# Side-chain changes in a minibinder against an HD domain-containing protein

The target is an HD domain-containing protein. Its binding site is largely helical, with aromatic and aliphatic side chains bordered by polar and charged residues.

Target sequence: MDNEKLYEDMKPKEKFEVLWAESGLADRPGAENLWQQMVTLGFFEKPASIKHHSNHPGGLCEHSVCVAEAAMELCRTNHAFKKCHRNEVLAAALLHDYCKVGKYRDKGKGEYEYFDAGLVGHGEGSVIMAQQYIKLTAREIVAIRWHMGAYSGSQDWDTLSAVYDRYPEALCLHFADMIATHYDEVPF

The binder has 63 residues and meets the site with two helices joined by a loop.

Starting sequence: MEGLSPEKQRRVRKAIVWLEEQRVFLKRIAEDNAGNPDPDSFNESDARETLASFATAVFRQIL

A model of the two together, with the target as the first chain:
Amino acid sequence: MDNEKLYEDMKPKEKFEVLWAESGLADRPGAENLWQQMVTLGFFEKPASIKHHSNHPGGLCEHSVCVAEAAMELCRTNHAFKKCHRNEVLAAALLHDYCKVGKYRDKGKGEYEYFDAGLVGHGEGSVIMAQQYIKLTAREIVAIRWHMGAYSGSQDWDTLSAVYDRYPEALCLHFADMIATHYDEVPF
Amino acid sequence: MEGLSPEKQRRVRKAIVWLEEQRVFLKRIAEDNAGNPDPDSFNESDARETLASFATAVFRQIL
């Protein structure tokens, strides 16, 4: 009866599925087709990175779950993020790295190599790929598009200031991504 | 930092530098929006609280 205890014992894909439902993504027109495309492209089996933590099979899904969990904690505990639309932050977190399925190809037996033919930005890629199947809200689009934040390049910082003032969800996701990456990355 | 392994000392030093970079970034956001009359606009108090939350998460991993 205490689903929170069972959740903590779940594998990353199982956690992702729970969060997918909680975000409201599961209820959107096209969501089932998006889910199947993610399965087909190997979202739940590919690494998030070849060289860093989350560089193991399933790391992309595991990273996405870690980001979602960090974002929800920020929304719960940080005054700046209490006004966030939590379901939209959660949805954006689950999808922000979706484009990475196109950056690795399977060599067999859980081994992957980096193969990036992508010519679009990282955040833009995830938005484009997801919107082939579902409609994202403006908050979700902006959060995913700008999730690299400080690492977007200093030329973008004026735009980011306006983005973060209007869309606290985008700043929340950026910091959640940095928190999760920091937990899973090599030491500074 | 007395009592920390050399590896942990290096990680702490790098984390302090990185957190200072985040402080500058967050301060810039607050300053750029300081003229916004919206009470929900991102301000210096928000920047300090966000930085503190981030620092807590980072040092929990290291220590």

However plausible they seem, all structures and binding effects described here are computed predictions rather than measurements. Each variant is made from, and compared with, the best design so far, called the reference, which is initially the starting design.

## 1. R28K and D46I

Together, R28K in helix 1 and D46I in helix 2 are predicted to be deleterious. In the reference, binder R28 forms a salt bridge with target D158, while binder D46 only grazes target A80. The variant cannot be placed reliably on the target, so its contacts are unknown, and neither change can be blamed alone.

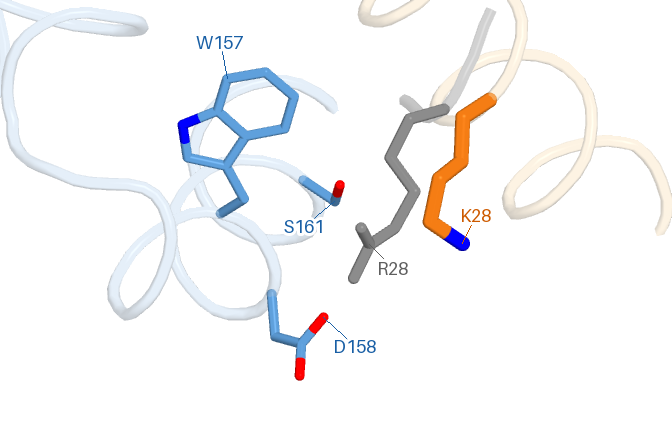
R28K overlaid on the reference pose near target W157, D158 and S161, with the old side chain gray, the new one orange and target residues blue. Only one of the repeated predictions is pictured each time, with dashes for its possible hydrogen bonds; the text counts only contacts that most of the models share.

## 2. D46S

On its own, D46S is predicted to be deleterious. Serine shortens the side chain and removes its charge, and no dependable model of the complex results. The aspartate's marginal contact with target A80 does not explain the loss.

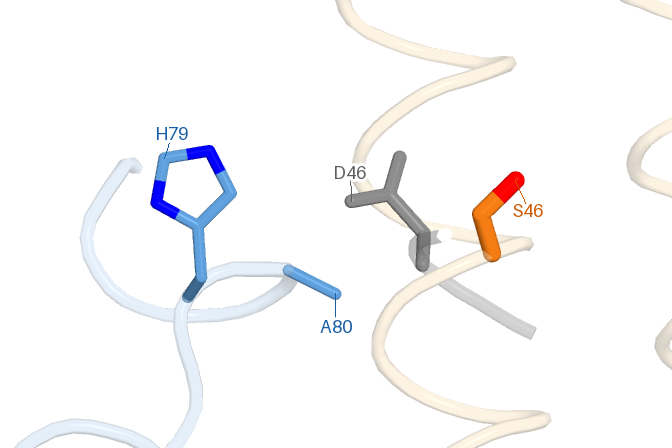
D46S overlaid on the reference pose, beside target H79 and A80.

## 3. E49L

The prediction for E49L, in helix 2, is also deleterious. Binder E49 rests against target N78 and H79 and hydrogen-bonds to the H79 backbone. A leucine side chain cannot make such a bond and may suit this polar edge poorly, although its placement is uncertain.

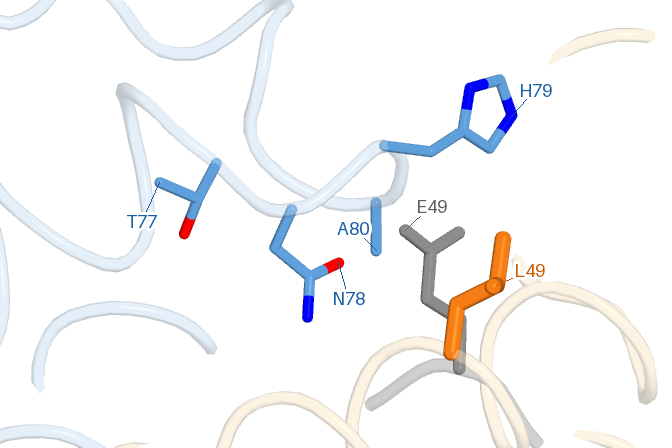
E49L with target T77, N78, H79 and A80.

## 4. N33E and D46V

Combining N33E in helix 1 with D46V is predicted to be deleterious. Binder N33 hydrogen-bonds to the backbone of target S161 and lies against target D165, which might repel a glutamate. The variant's binding geometry is unresolved, however, and the change at position 46 could also be responsible.

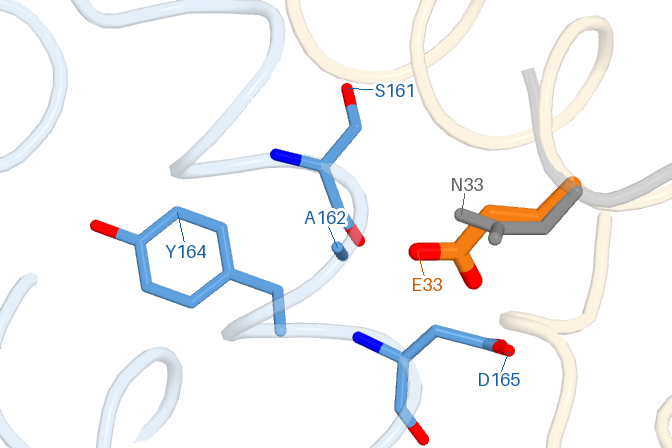
N33E superimposed on the reference pose, with target S161, A162, Y164 and D165.

## 5. S41D

The loop change S41D is predicted to be deleterious. The binder's serine hydrogen-bonds to target D165. No reliable arrangement emerges for the variant, but aspartate would plausibly turn that pairing into a repulsion between two carboxylates.

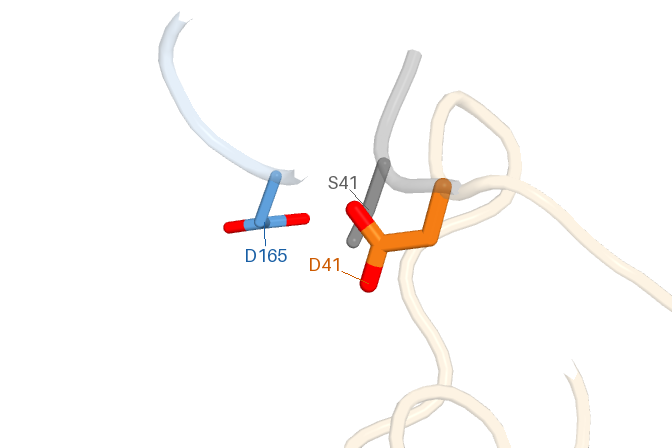
S41D beside target D165.

## 6. D46S and R60K

A deleterious effect is predicted when D46S is paired with R60K, also in helix 2. Binder R60 has no persistent partner in the reference, and the variant's contacts cannot be assigned. Since D46S is unfavorable alone, the result shows only that R60K does not rescue it.

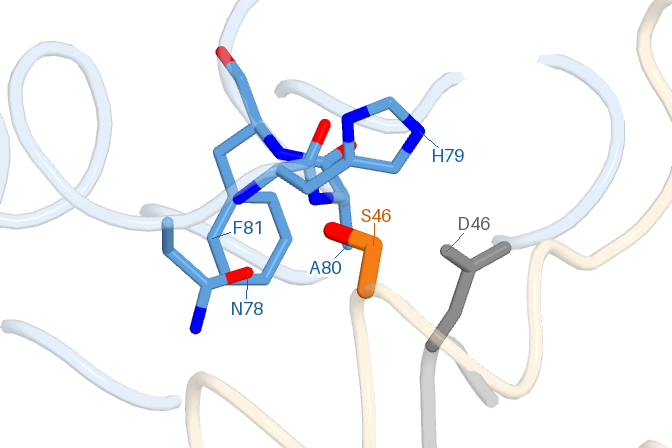
D46S overlaid on the reference pose, near target N78, H79, A80 and F81.

## 7. D46W

D46W is predicted to be deleterious. Tryptophan offers far more surface than the aspartate that brushes target A80, yet yields no well-defined complex. With both small and large replacements faring worse, the aspartate may matter to the binder's own conformation or charge, which its contacts would not reveal.

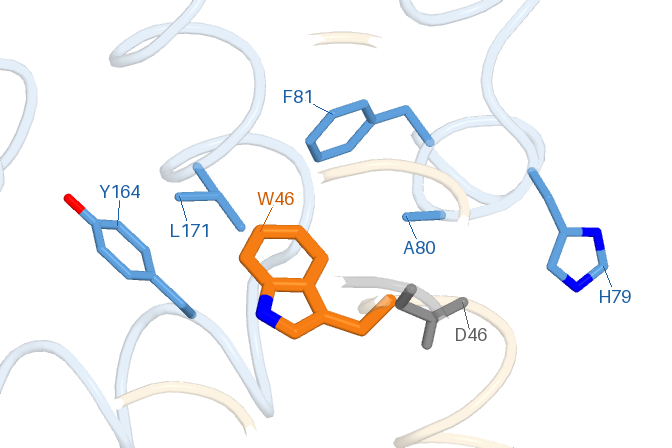
D46W superimposed on the reference pose, with target H79, A80, F81, Y164 and L171.

## 8. N36Y

In the loop, N36Y is predicted to be deleterious. Binder N36, like S41, hydrogen-bonds to target D165. The tyrosine's position is uncertain, but its ring is probably too bulky to reproduce this short polar contact.

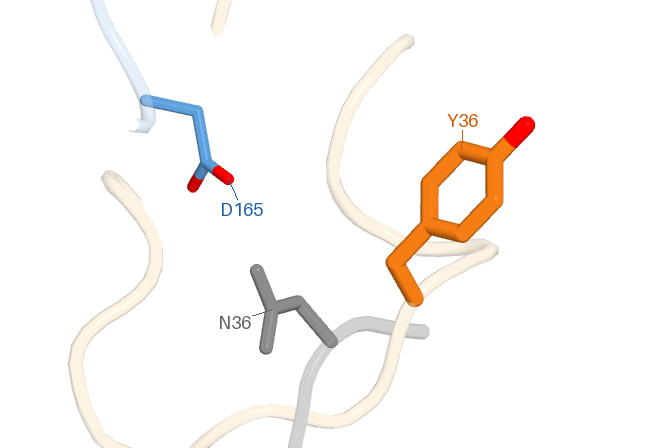
N36Y beside target D165.

## 9. E49Y

E49Y likewise has a deleterious predicted effect. It removes the glutamate that bonds to the backbone of target H79 and leaves the binding mode unclear. Taken with E49L, this suggests that bulky, less polar side chains fit this position badly.

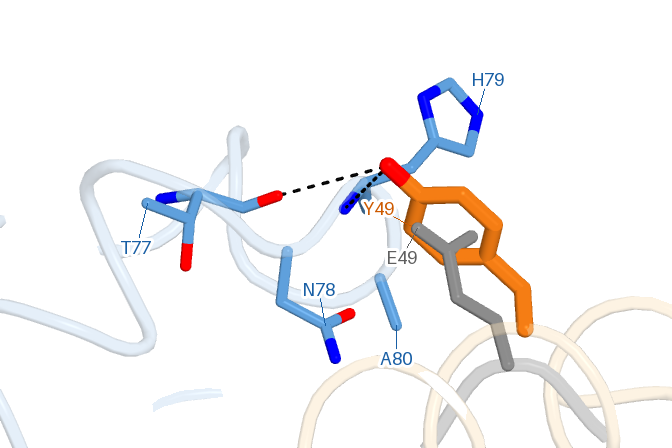
E49Y with target T77, N78, H79 and A80.

## 10. T50N

The helix 2 change T50N is predicted to be deleterious. Binder T50 sits against target F81 and F175. Asparagine lacks threonine's methyl group and would present a polar amide to these rings, a likely mismatch, though no trustworthy structure confirms it.

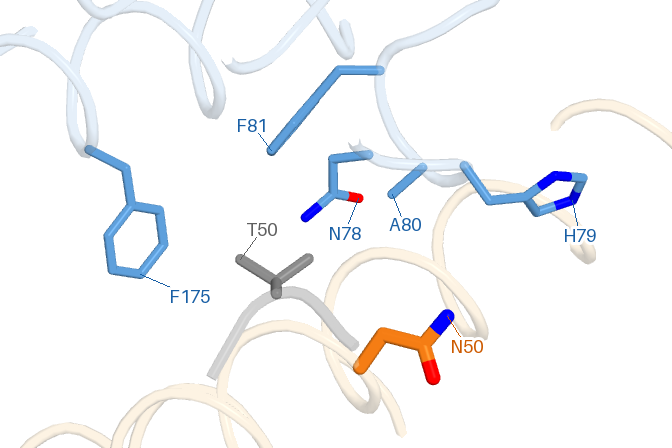
T50N overlaid on the reference pose, among target N78, H79, A80, F81 and F175.

## 11. R10K and S41G

Jointly, R10K in helix 1 and S41G in the loop are predicted to be deleterious, so the starting design remains the reference. Binder R10 only skims target P187 and F188. Glycine at 41 removes the hydroxyl that bonds to target D165 and may loosen the loop, but the changes are not separated and the variant has no settled placement.

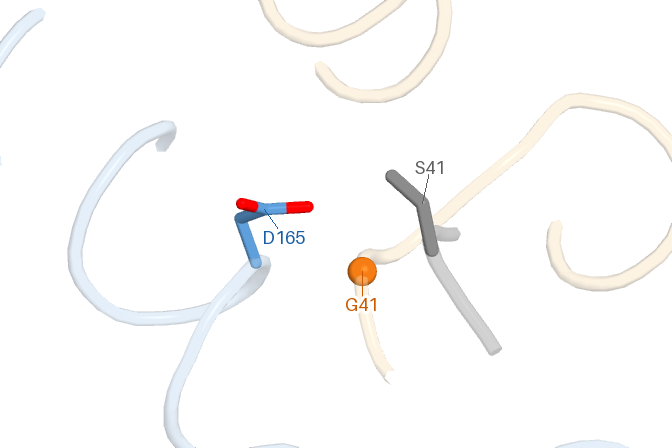
S41G beside target D165.

## 12. F54L

F54L, in helix 2, is predicted to be strongly beneficial, and this variant becomes the reference. Binder F54 contacts target F175, M178 and I179, whereas leucine keeps F175 and I179 only.

Contacts along helix 1 also shift. Binder F25 gains target F175 and binder I29 gains target L171, while binder K14 loses target F188 and binder W18 loses target Y151 and H182. One reading is that phenylalanine crowds the interface, and that a smaller hydrophobic side chain lets the neighboring helix settle against the nonpolar patch.

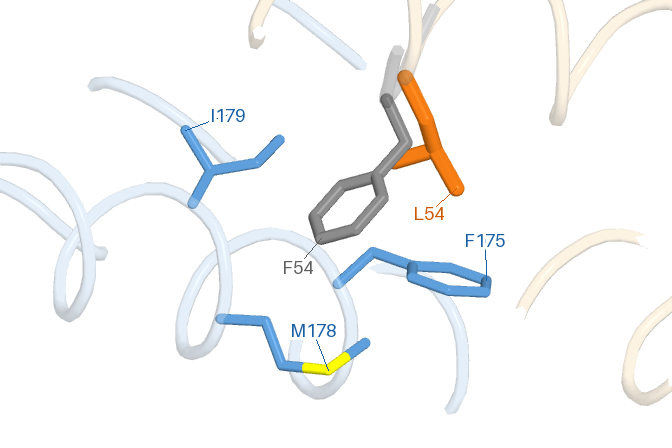
F54L with target F175, M178 and I179.

## 13. E49D and A57I

The helix 2 pair E49D and A57I is predicted to be beneficial, and both changes are carried forward. Binder D49 gives up the glutamate's contacts with target H79 and instead hydrogen-bonds to target N78 through its own backbone. Binder I57 retains alanine's contact with target I179 and also reaches target L74. Better filling of this hydrophobic space could explain the gain, but neither change is tested alone.

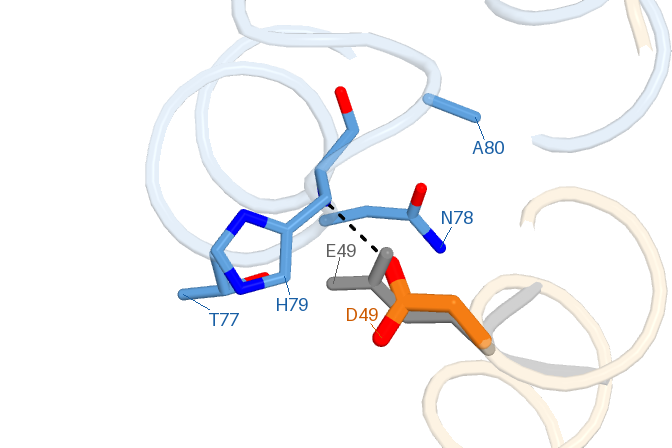
E49D with target T77, N78, H79 and A80.

## 14. Q61R

Near the end of helix 2, Q61R is predicted to be beneficial and joins the reference. Binder Q61 touches target Y183 in the starting design but has no stable contact just before this change. Arginine forms salt bridges with target E73 and D184 and lies along target I179, Y183 and D184. Its length and positive charge appear to suit a nonpolar surface flanked by acids, outweighing the loss of the backbone bond between binder D49 and target N78.

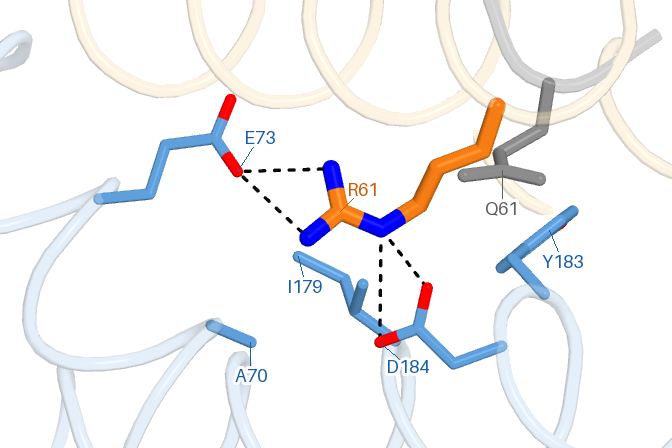
Q61R among target A70, E73, I179, Y183 and D184.

## 15. L54V

L54V is predicted to be neutral, and the reference keeps leucine. Both side chains contact target F175. Elsewhere, binder W18 gains target Y183 while binder I29 loses target L171. The tolerance of valine fits the idea that position 54 prefers a hydrophobic residue smaller than phenylalanine.

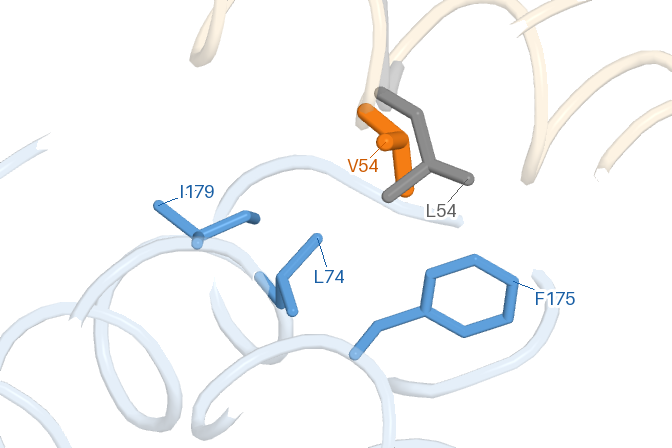
L54V with target L74, F175 and I179.

## The resulting design

The best design is variant 14, which carries E49D, F54L, A57I and Q61R. It is predicted to bind far better than the starting design, and its interface is modelled with confidence.

Final sequence: MEGLSPEKQRRVRKAIVWLEEQRVFLKRIAEDNAGNPDPDSFNESDARDTLASLATIVFRRIL

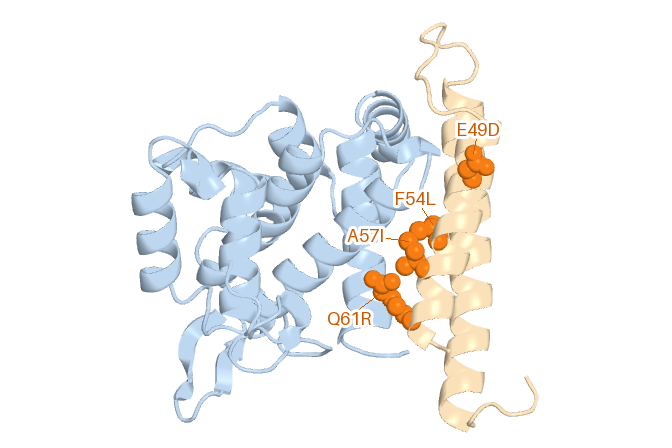
The final complex, with the target pale blue, the binder pale orange and side chains that differ from the start as orange spheres.

## What the target wants from a binder

The predictions favor a hydrophobic center that is filled without crowding. Binder F25, L26, I29, F42, T50 and L54 cover the patch around target L171 and F175, with leucine or valine preferred to phenylalanine at 54. Isoleucine at 57 extends this surface to target L74, although its benefit is seen only alongside E49D.

At the edges, the models favor complementary polar groups. A long, positive side chain at binder position 61 pairs with target E73 and D184, and binder R60 also engages E73 in the final complex. Around target S161 and D165, the small, neutral binder residues N33, N36 and S41 supply hydrogen bonds that appear worth keeping.

The predictions argue against acidic or bulky residues facing target D165, asparagine at binder position 50, and leucine or tyrosine at 49. They also favor retaining binder D46, since every variant that replaces it fares worse despite its sparse contact with the target.